# A nanobody against UPF0235 protein GW756_03580

The target is GW756_03580, a bacterial UPF0235 protein, possibly represented here by a single domain.

Target sequence: MEFLASLKAQLKSKKDLKLKVKVTPSAPRSEIFDQLADGTLKVRLQAPPENGKANKALLKLLQKEFNAEAEIISGETSSKKQIRLDSREEP

Starting nanobody: QVQLQESGGGLVQAGGSLRLSCAASGSTISNYITGWYRQAPGKEREFVAGIARSGDTDYADSVKGRFTISRDNAKNTVYLQMNSLKPEDTAVYYCAVRESPTRYGFPYRARRYSYWGQGTQVTVSS

Co-folded model of the target and the binder:
């Protein structure tokens, strides 16, 4: 998806990036599948709806997709969350 | 607002073990992300291990399988158990913490951490 390539390029250049995500838990597979007009990423997670399990699955998915460290900075108990990514790559 | 005191460093022979402690005062350690960092003379400070508020941990590749980070909320202390020590582990070890608005995730970059201990020397002889 071209929006993911753009975000990865921004992360590589700036070394960190803030993302907005909207999460749907209890899906058949975990994936980033769309981006809303405001830039929010739509994410499905295989994990059950409990916030702790879905939150851990979300971070694992984002860390793998972006090759980055991830933390939830807001929206821990909400379907809409803000994420900070820190690049693992050196300049 | 929070003060950190490392202890447990010292001189140990290669293959030996040490347990470092990072005792916190002035605030509750469970509200913070905690990282351990180390710095050898003439080198940049490097990430060793981290623990999120959730209890999830991660480690630098160079220490995986040998070092274990843990947190004891009752003692307001974070530990670094260091086994199978090598001369390359010789450094000053620092604990560092940062407030996190959520329980999930932590950064590896030292500049993200707000409060630092004074450091404890670990020397591993061959």

The site spans the target's E69–I73 strand, the helix carrying N55 and K56, and a charged patch of D16, R84 and D86. The nanobody approaches it mainly with CDR3. Numbering is sequential along each chain and follows no antibody scheme.

Every structure and binding outcome here is predicted, with nothing measured. Each variant changes the template, meaning the best binder so far, and is compared with it.

## CDR3 along the target's strand

The first variant is T102->S/Y104->K. T102 packs on the target's I72, I73 and E76 and hydrogen-bonds to the I72 backbone. Y104 lies against G52, N55, K56, I72 and E76, and pairs its backbone with I72. The modelled interface deteriorates, and no reliable pose emerges. Losing a methyl group and a ring probably weakens packing, while lysine may be repelled by the target's K56.

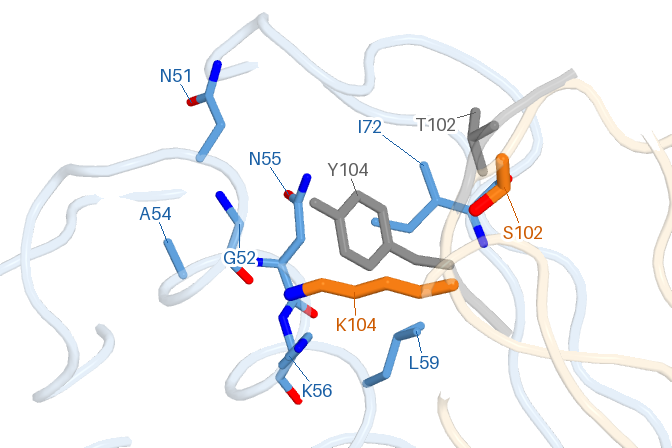
Y104->K and T102->S laid onto the template's pose near target N55, K56 and I72, with old side chains gray, new ones orange and target residues blue. Dashes in these pictures mark polar contacts in a single prediction; some don't hold up in repeat predictions, and the text doesn't count them.

In P107->F/Y108->K, the proline only grazes the target's E71 and D86, while the tyrosine rests on E69. The modelled interface holds about level, so the template stays. F107 packs on E69 and E71, and K108 hydrogen-bonds to E69 through its backbone. These gains may simply offset the lost tyrosine packing.

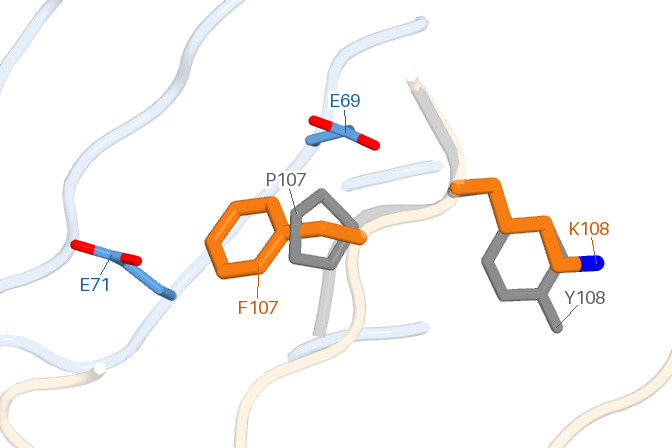
P107->F and Y108->K near target E69 and E71, with the old binder laid onto the new pose.

P107->S/Y108->M revisits the same pair, with their light touch on target E71 and D86 and their packing on E69. This time the modelled interface deteriorates, leaving the pose uncertain. Serine offers neither proline's rigidity nor a large surface, so it may do little to make up for the missing tyrosine ring.

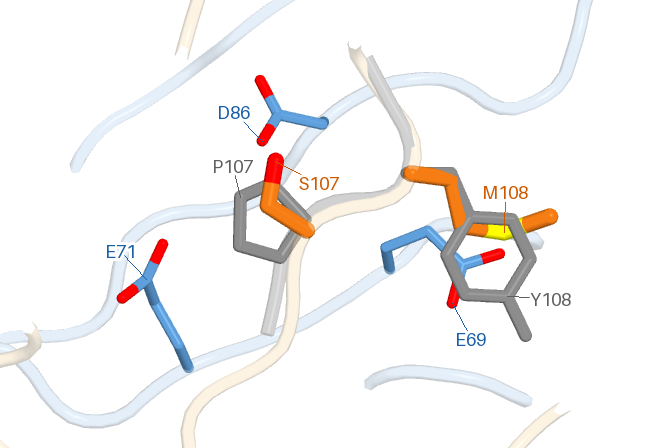
Y108->M and P107->S laid onto the template's pose beside target E69, E71 and D86.

## The charged patch around D86

R103->K/Y108->L/R112->Y alters R103, which packs on target E76 and binds it through a salt bridge and a backbone hydrogen bond, and Y108, which rests on E69. It also replaces R112, which bridges to D16 and D86 despite the nearby positive R84. The modelled interface deteriorates, with no dependable placement. Tyrosine cannot supply R112's charge, a plausible cause, though the other changes may contribute.

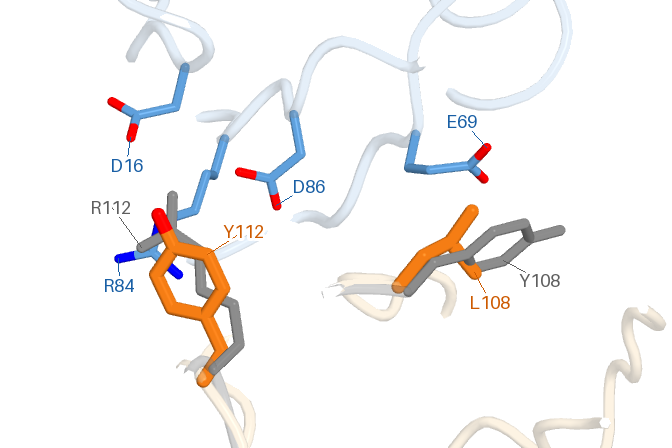
R112->Y and Y108->L laid onto the template's pose near target D16, E69, R84 and D86.

S54->T/R112->G combines a CDR2 serine that has no lasting target contact with the arginine that bridges to target D16 and D86. The result is a deterioration of the modelled interface and an unsettled pose. Since threonine is a modest change at an unengaged position, removal of the arginine side chain is the likelier explanation.

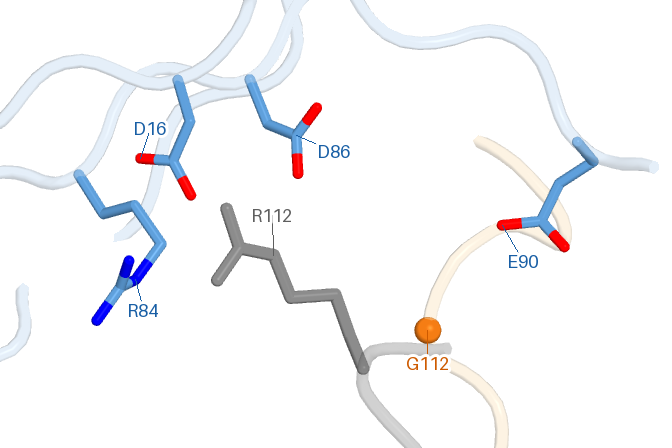
R112->G with target D16, R84, D86 and E90.

## Between the helix and the strand

Next comes D56->Y/Y104->D/F106->S. The binder's D56 forms a salt bridge with the target's K56, Y104 packs between the helix and I72, and F106 brushes E69, A70 and E71. The modelled interface deteriorates, and the binder cannot be placed with confidence. Aspartate at 104 might seem to suit K56, but it probably cannot replace the ring's broad packing, and the existing salt bridge is removed too.

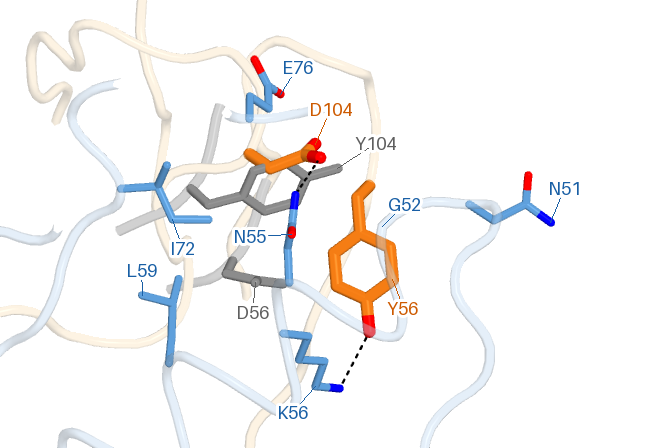
Y104->D and D56->Y near target N55, K56, I72 and E76.

G105->I/F106->M changes neighbours that make only glancing contact, G105 with target L59, A70 and E71, and F106 with E69, A70 and E71. Again the modelled interface deteriorates, without a trustworthy pose. Such faint contacts explain little. Glycine may allow a backbone shape or a close approach that branched isoleucine prevents.

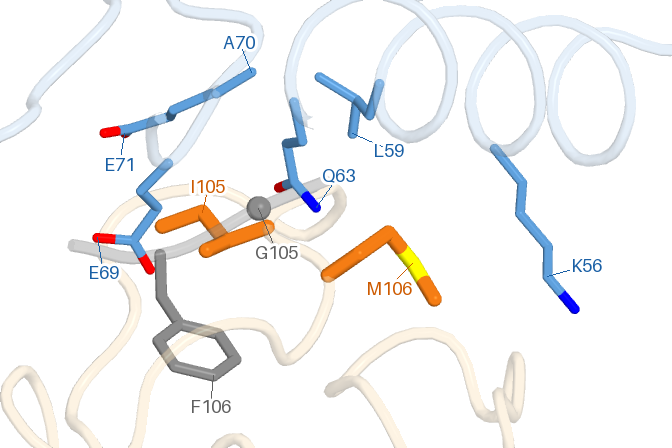
G105->I and F106->M near target L59, Q63, E69, A70 and E71.

P107->F/Y108->R/A110->V replaces the proline that grazes target E71 and D86, the tyrosine on E69, and an alanine with no steady partner. The modelled interface improves, and this variant becomes the template. F107 spreads across E69, A70, E71, R84 and D86. R108 packs on E69, adding a salt bridge and a backbone hydrogen bond to it. V110 stays unengaged, while R109 gains a salt bridge to D86.

The ring probably covers the nonpolar stems of these charged side chains while arginine complements E69. F107 alongside K108 gave no net gain, which points to R108, V110 or the combination.

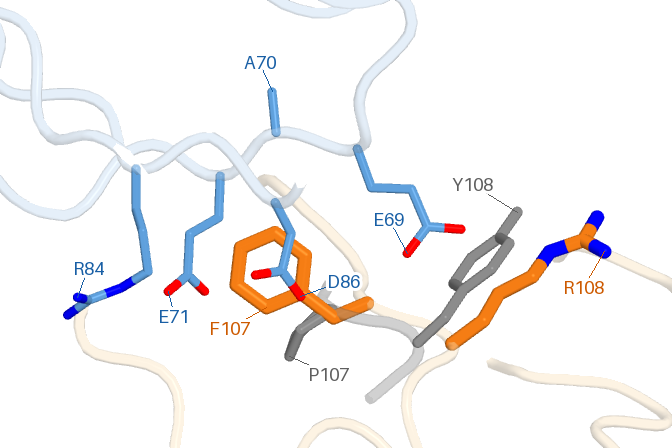
P107->F and Y108->R with target E69, A70, E71, R84 and D86.

Y104->D/F106->L/R112->D changes the tyrosine packed against the target's helix and I72, the phenylalanine skimming E69–E71, and the arginine paired with D16 and D86. The modelled interface deteriorates sharply, and no credible pose remains. Besides the lost tyrosine packing, reversing the charge at 112 would set an acid against the target's acids, likely turning attraction into repulsion.

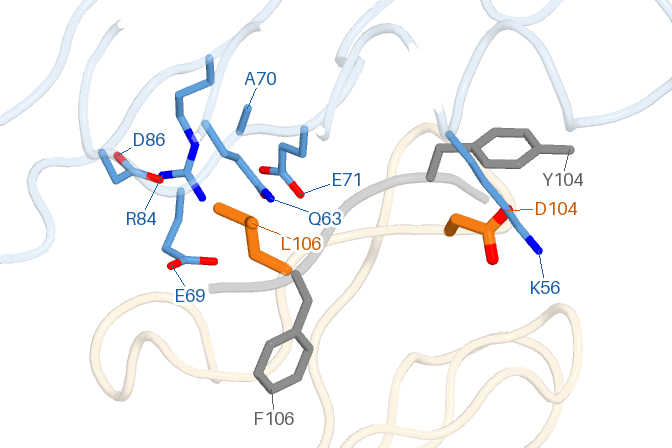
Y104->D and F106->L near target K56, Q63, E69, A70 and E71.

## The flanks of the CDR3 contact

In P101->M/G105->Y/R109->N, P101 sits on target I73 and G105 lightly meets L59, A70 and E71. R109 forms salt bridges with D86 and E90 and hydrogen-bonds to the S87 backbone. A large deterioration of the modelled interface follows, with the pose unresolved. Tyrosine may crowd the glycine's position, and short, neutral asparagine may miss R109's partners, but the effects cannot be separated.

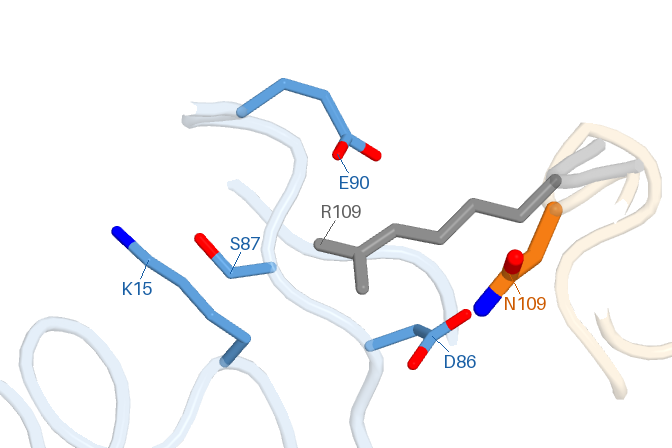
R109->N laid onto the template's pose near target K15, D86, S87 and E90.

D56->S/P101->G takes away the aspartate that packs and forms a salt bridge with target K56, along with the proline on I73. The modelled interface deteriorates markedly, giving no firm placement. Serine lacks the charge, and glycine offers no side chain to I73 while loosening the loop, so both changes could matter.

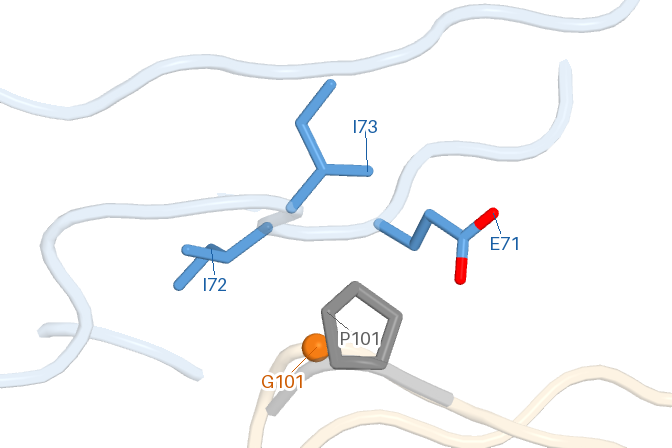
P101->G beside target E71, I72 and I73.

R98->N/P101->F/G105->Y acts on R98, which forms a salt bridge with target E71 close to the positive R84, on P101 at I73, and on G105 near L59, A70 and E71. Here too the modelled interface deteriorates steeply, and the pose is in doubt. A charge pair is removed, and the added rings may not fit where the loop runs close to the strand.

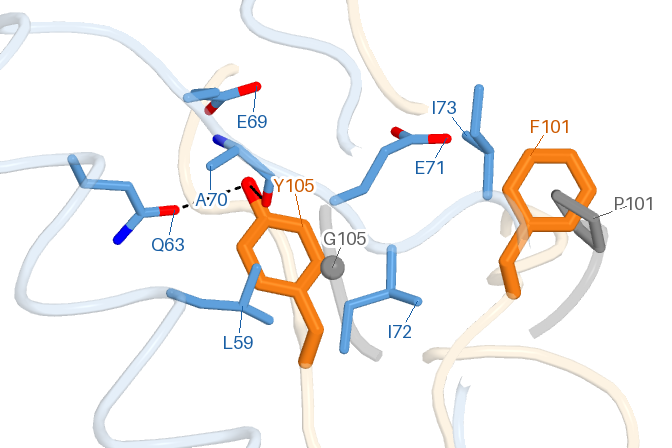
P101->F and G105->Y near target L59, A70, E71, I72 and I73.

## CDR2 and the surrounding charges

S54->D/S100->A changes a serine with no persistent contact and another that just reaches target E71. The modelled interface improves, and both changes enter the template. D54 forms a salt bridge with the target's K56, although the binder's D56 loses its packing on that lysine. A100 has no steady contact. Extra negative charge beside K56 is the apparent benefit, but neither change is tested alone.

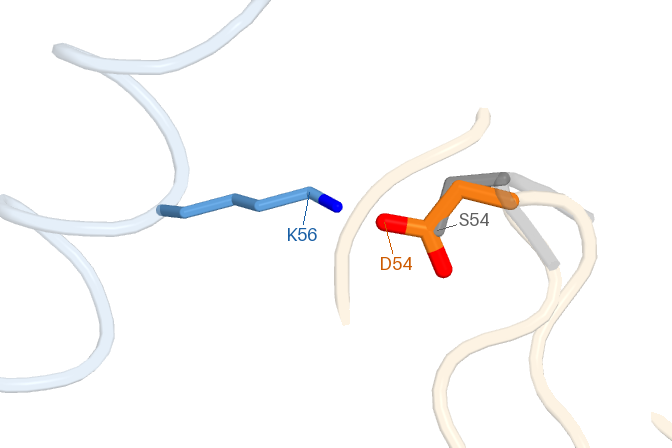
S54->D with target K56.

In I33->V/D58->Y/R103->K, I33 of CDR1 grazes target E71, D58 of CDR2 lies near the like-charged E69, and R103 forms a salt bridge with E76. The modelled interface improves greatly, making this the new template. V33 still grazes E71, Y58 brushes Q63, and K103 keeps only a faint contact with E76. Elsewhere, V110 gains a backbone hydrogen bond to E90, R108 packs on R88 despite their shared charge, and P101 loses packing on E71.

Relief of the repulsion between D58 and E69 may let the binder settle better, though the local contacts hardly explain so large a gain. R103->K also appeared in a variant that deteriorated, so its own contribution is unclear.

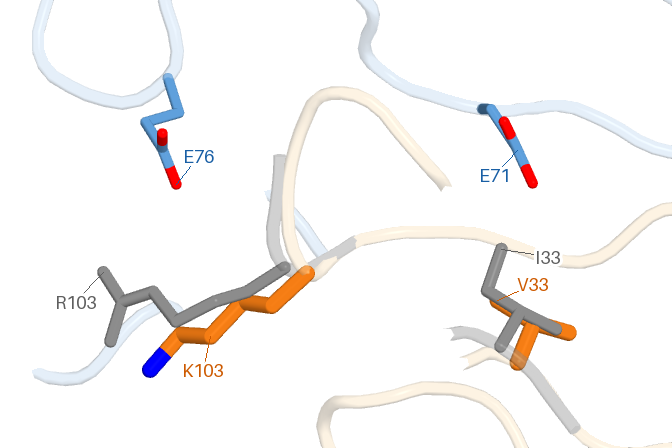
R103->K and I33->V with target E71 and E76.

## The strand and the target's C-terminal tail

T102->W/F106->K/R109->Y replaces T102, lodged against target I72, I73 and E76, and F106, whose backbone now pairs with A70. R109 packs on D86, E89, E90 and P91, with a salt bridge to D86 and a hydrogen bond to the K15 backbone. The modelled interface deteriorates heavily, yielding no convincing pose. Tryptophan may be too large for the threonine's place, disturbing the backbone pairing nearby, and tyrosine may fit the acidic tail poorly.

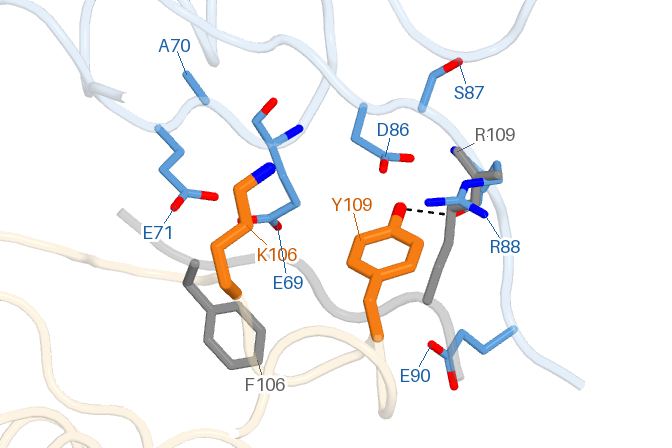
R109->Y and F106->K near target E69, A70, E71, D86 and E90.

G105->V/F107->K/R109->W changes the glycine near target L59, A70 and E71, the ring covering E69–E71, R84 and D86, and the arginine between D86 and the tail. The modelled interface suffers a large deterioration, and its geometry is uncertain. Valine may crowd position 105, lysine trades a nonpolar surface for a charge near R84, and tryptophan may be too bulky at 109.

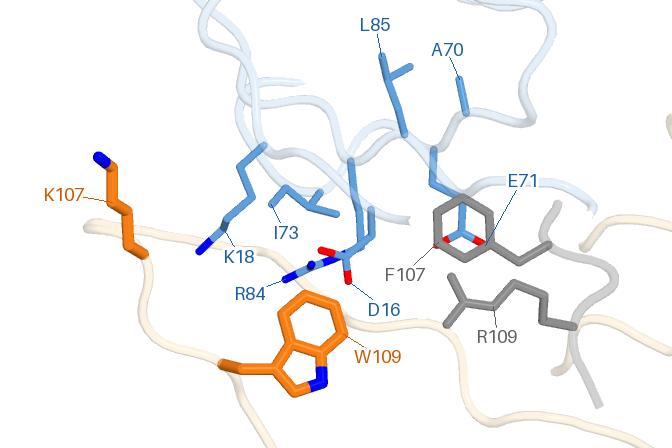
R109->W and F107->K laid onto the template's pose near target D16, A70, E71 and R84.

P101->L/F107->L/R109->Q replaces the proline on target I73, the ring over E69–E71, R84 and D86, and the arginine engaging K15, D86 and the tail. The modelled interface is essentially unchanged in quality, and the template is kept. Each leucine retains its predecessor's packing partners. Q109 packs on D86 and hydrogen-bonds to the S87 backbone. R112 gains packing on R84, while R108's packing on R88 and V110's bond to E90 disappear. In this combination, nonpolar side chains seem sufficient at 101 and 107, and a charge at 109 is dispensable.

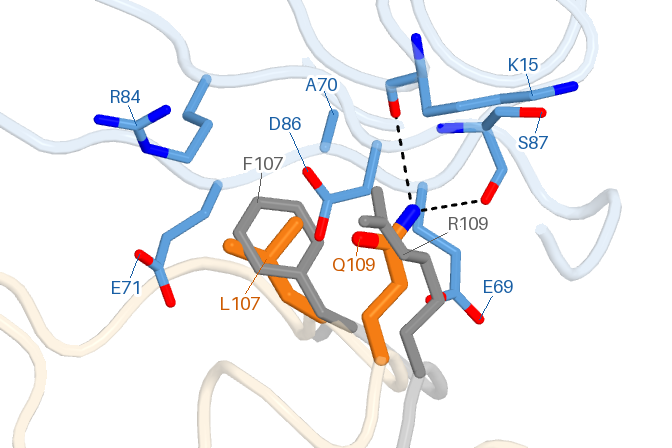
F107->L and R109->Q near target E69, E71, R84, D86 and S87.

## What the target wants

The best design carries I33->V/S54->D/D58->Y/S100->A/R103->K/P107->F/Y108->R/A110->V. Its modelled interface is confidently placed and greatly improved over the start.

Final nanobody: QVQLQESGGGLVQAGGSLRLSCAASGSTISNYVTGWYRQAPGKEREFVAGIARDGDTYYADSVKGRFTISRDNAKNTVYLQMNSLKPEDTAVYYCAVREAPTKYGFFRRVRRYSYWGQGTQVTVSS

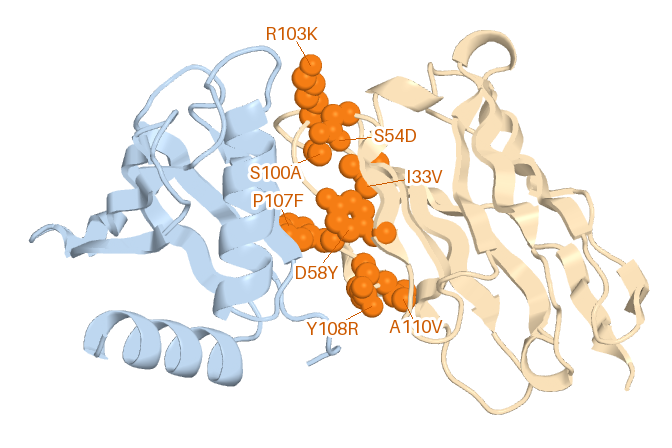
The final complex, with the target pale blue, the binder pale orange and side chains that differ from the start as orange spheres.

The predictions favor a CDR3 that follows the target's strand, with backbone hydrogen bonds from Y104 to I72, F106 to A70 and R108 to E69. They favor keeping compact T102, aromatic Y104, tiny G105 and F106, although these were only replaced alongside other changes. Nonpolar packing suits position 101, as proline or leucine on I73, and position 107, as phenylalanine or leucine across the strand, R84 and D86.

Around this core, the favored charges complement the target: binder D54 and D56 for K56, R98 for E71, R108 for E69, and R112 for D16 and D86. Position 109 accepts a long polar side chain, arginine or glutamine, while the salt bridge from 103 to E76 appears optional.

The predictions argue against an acid at 58 near the target's E69, a charge replacing Y104, bulk at 102 or 105, aromatic rings at 109, and loss or reversal of the positive charge at 112.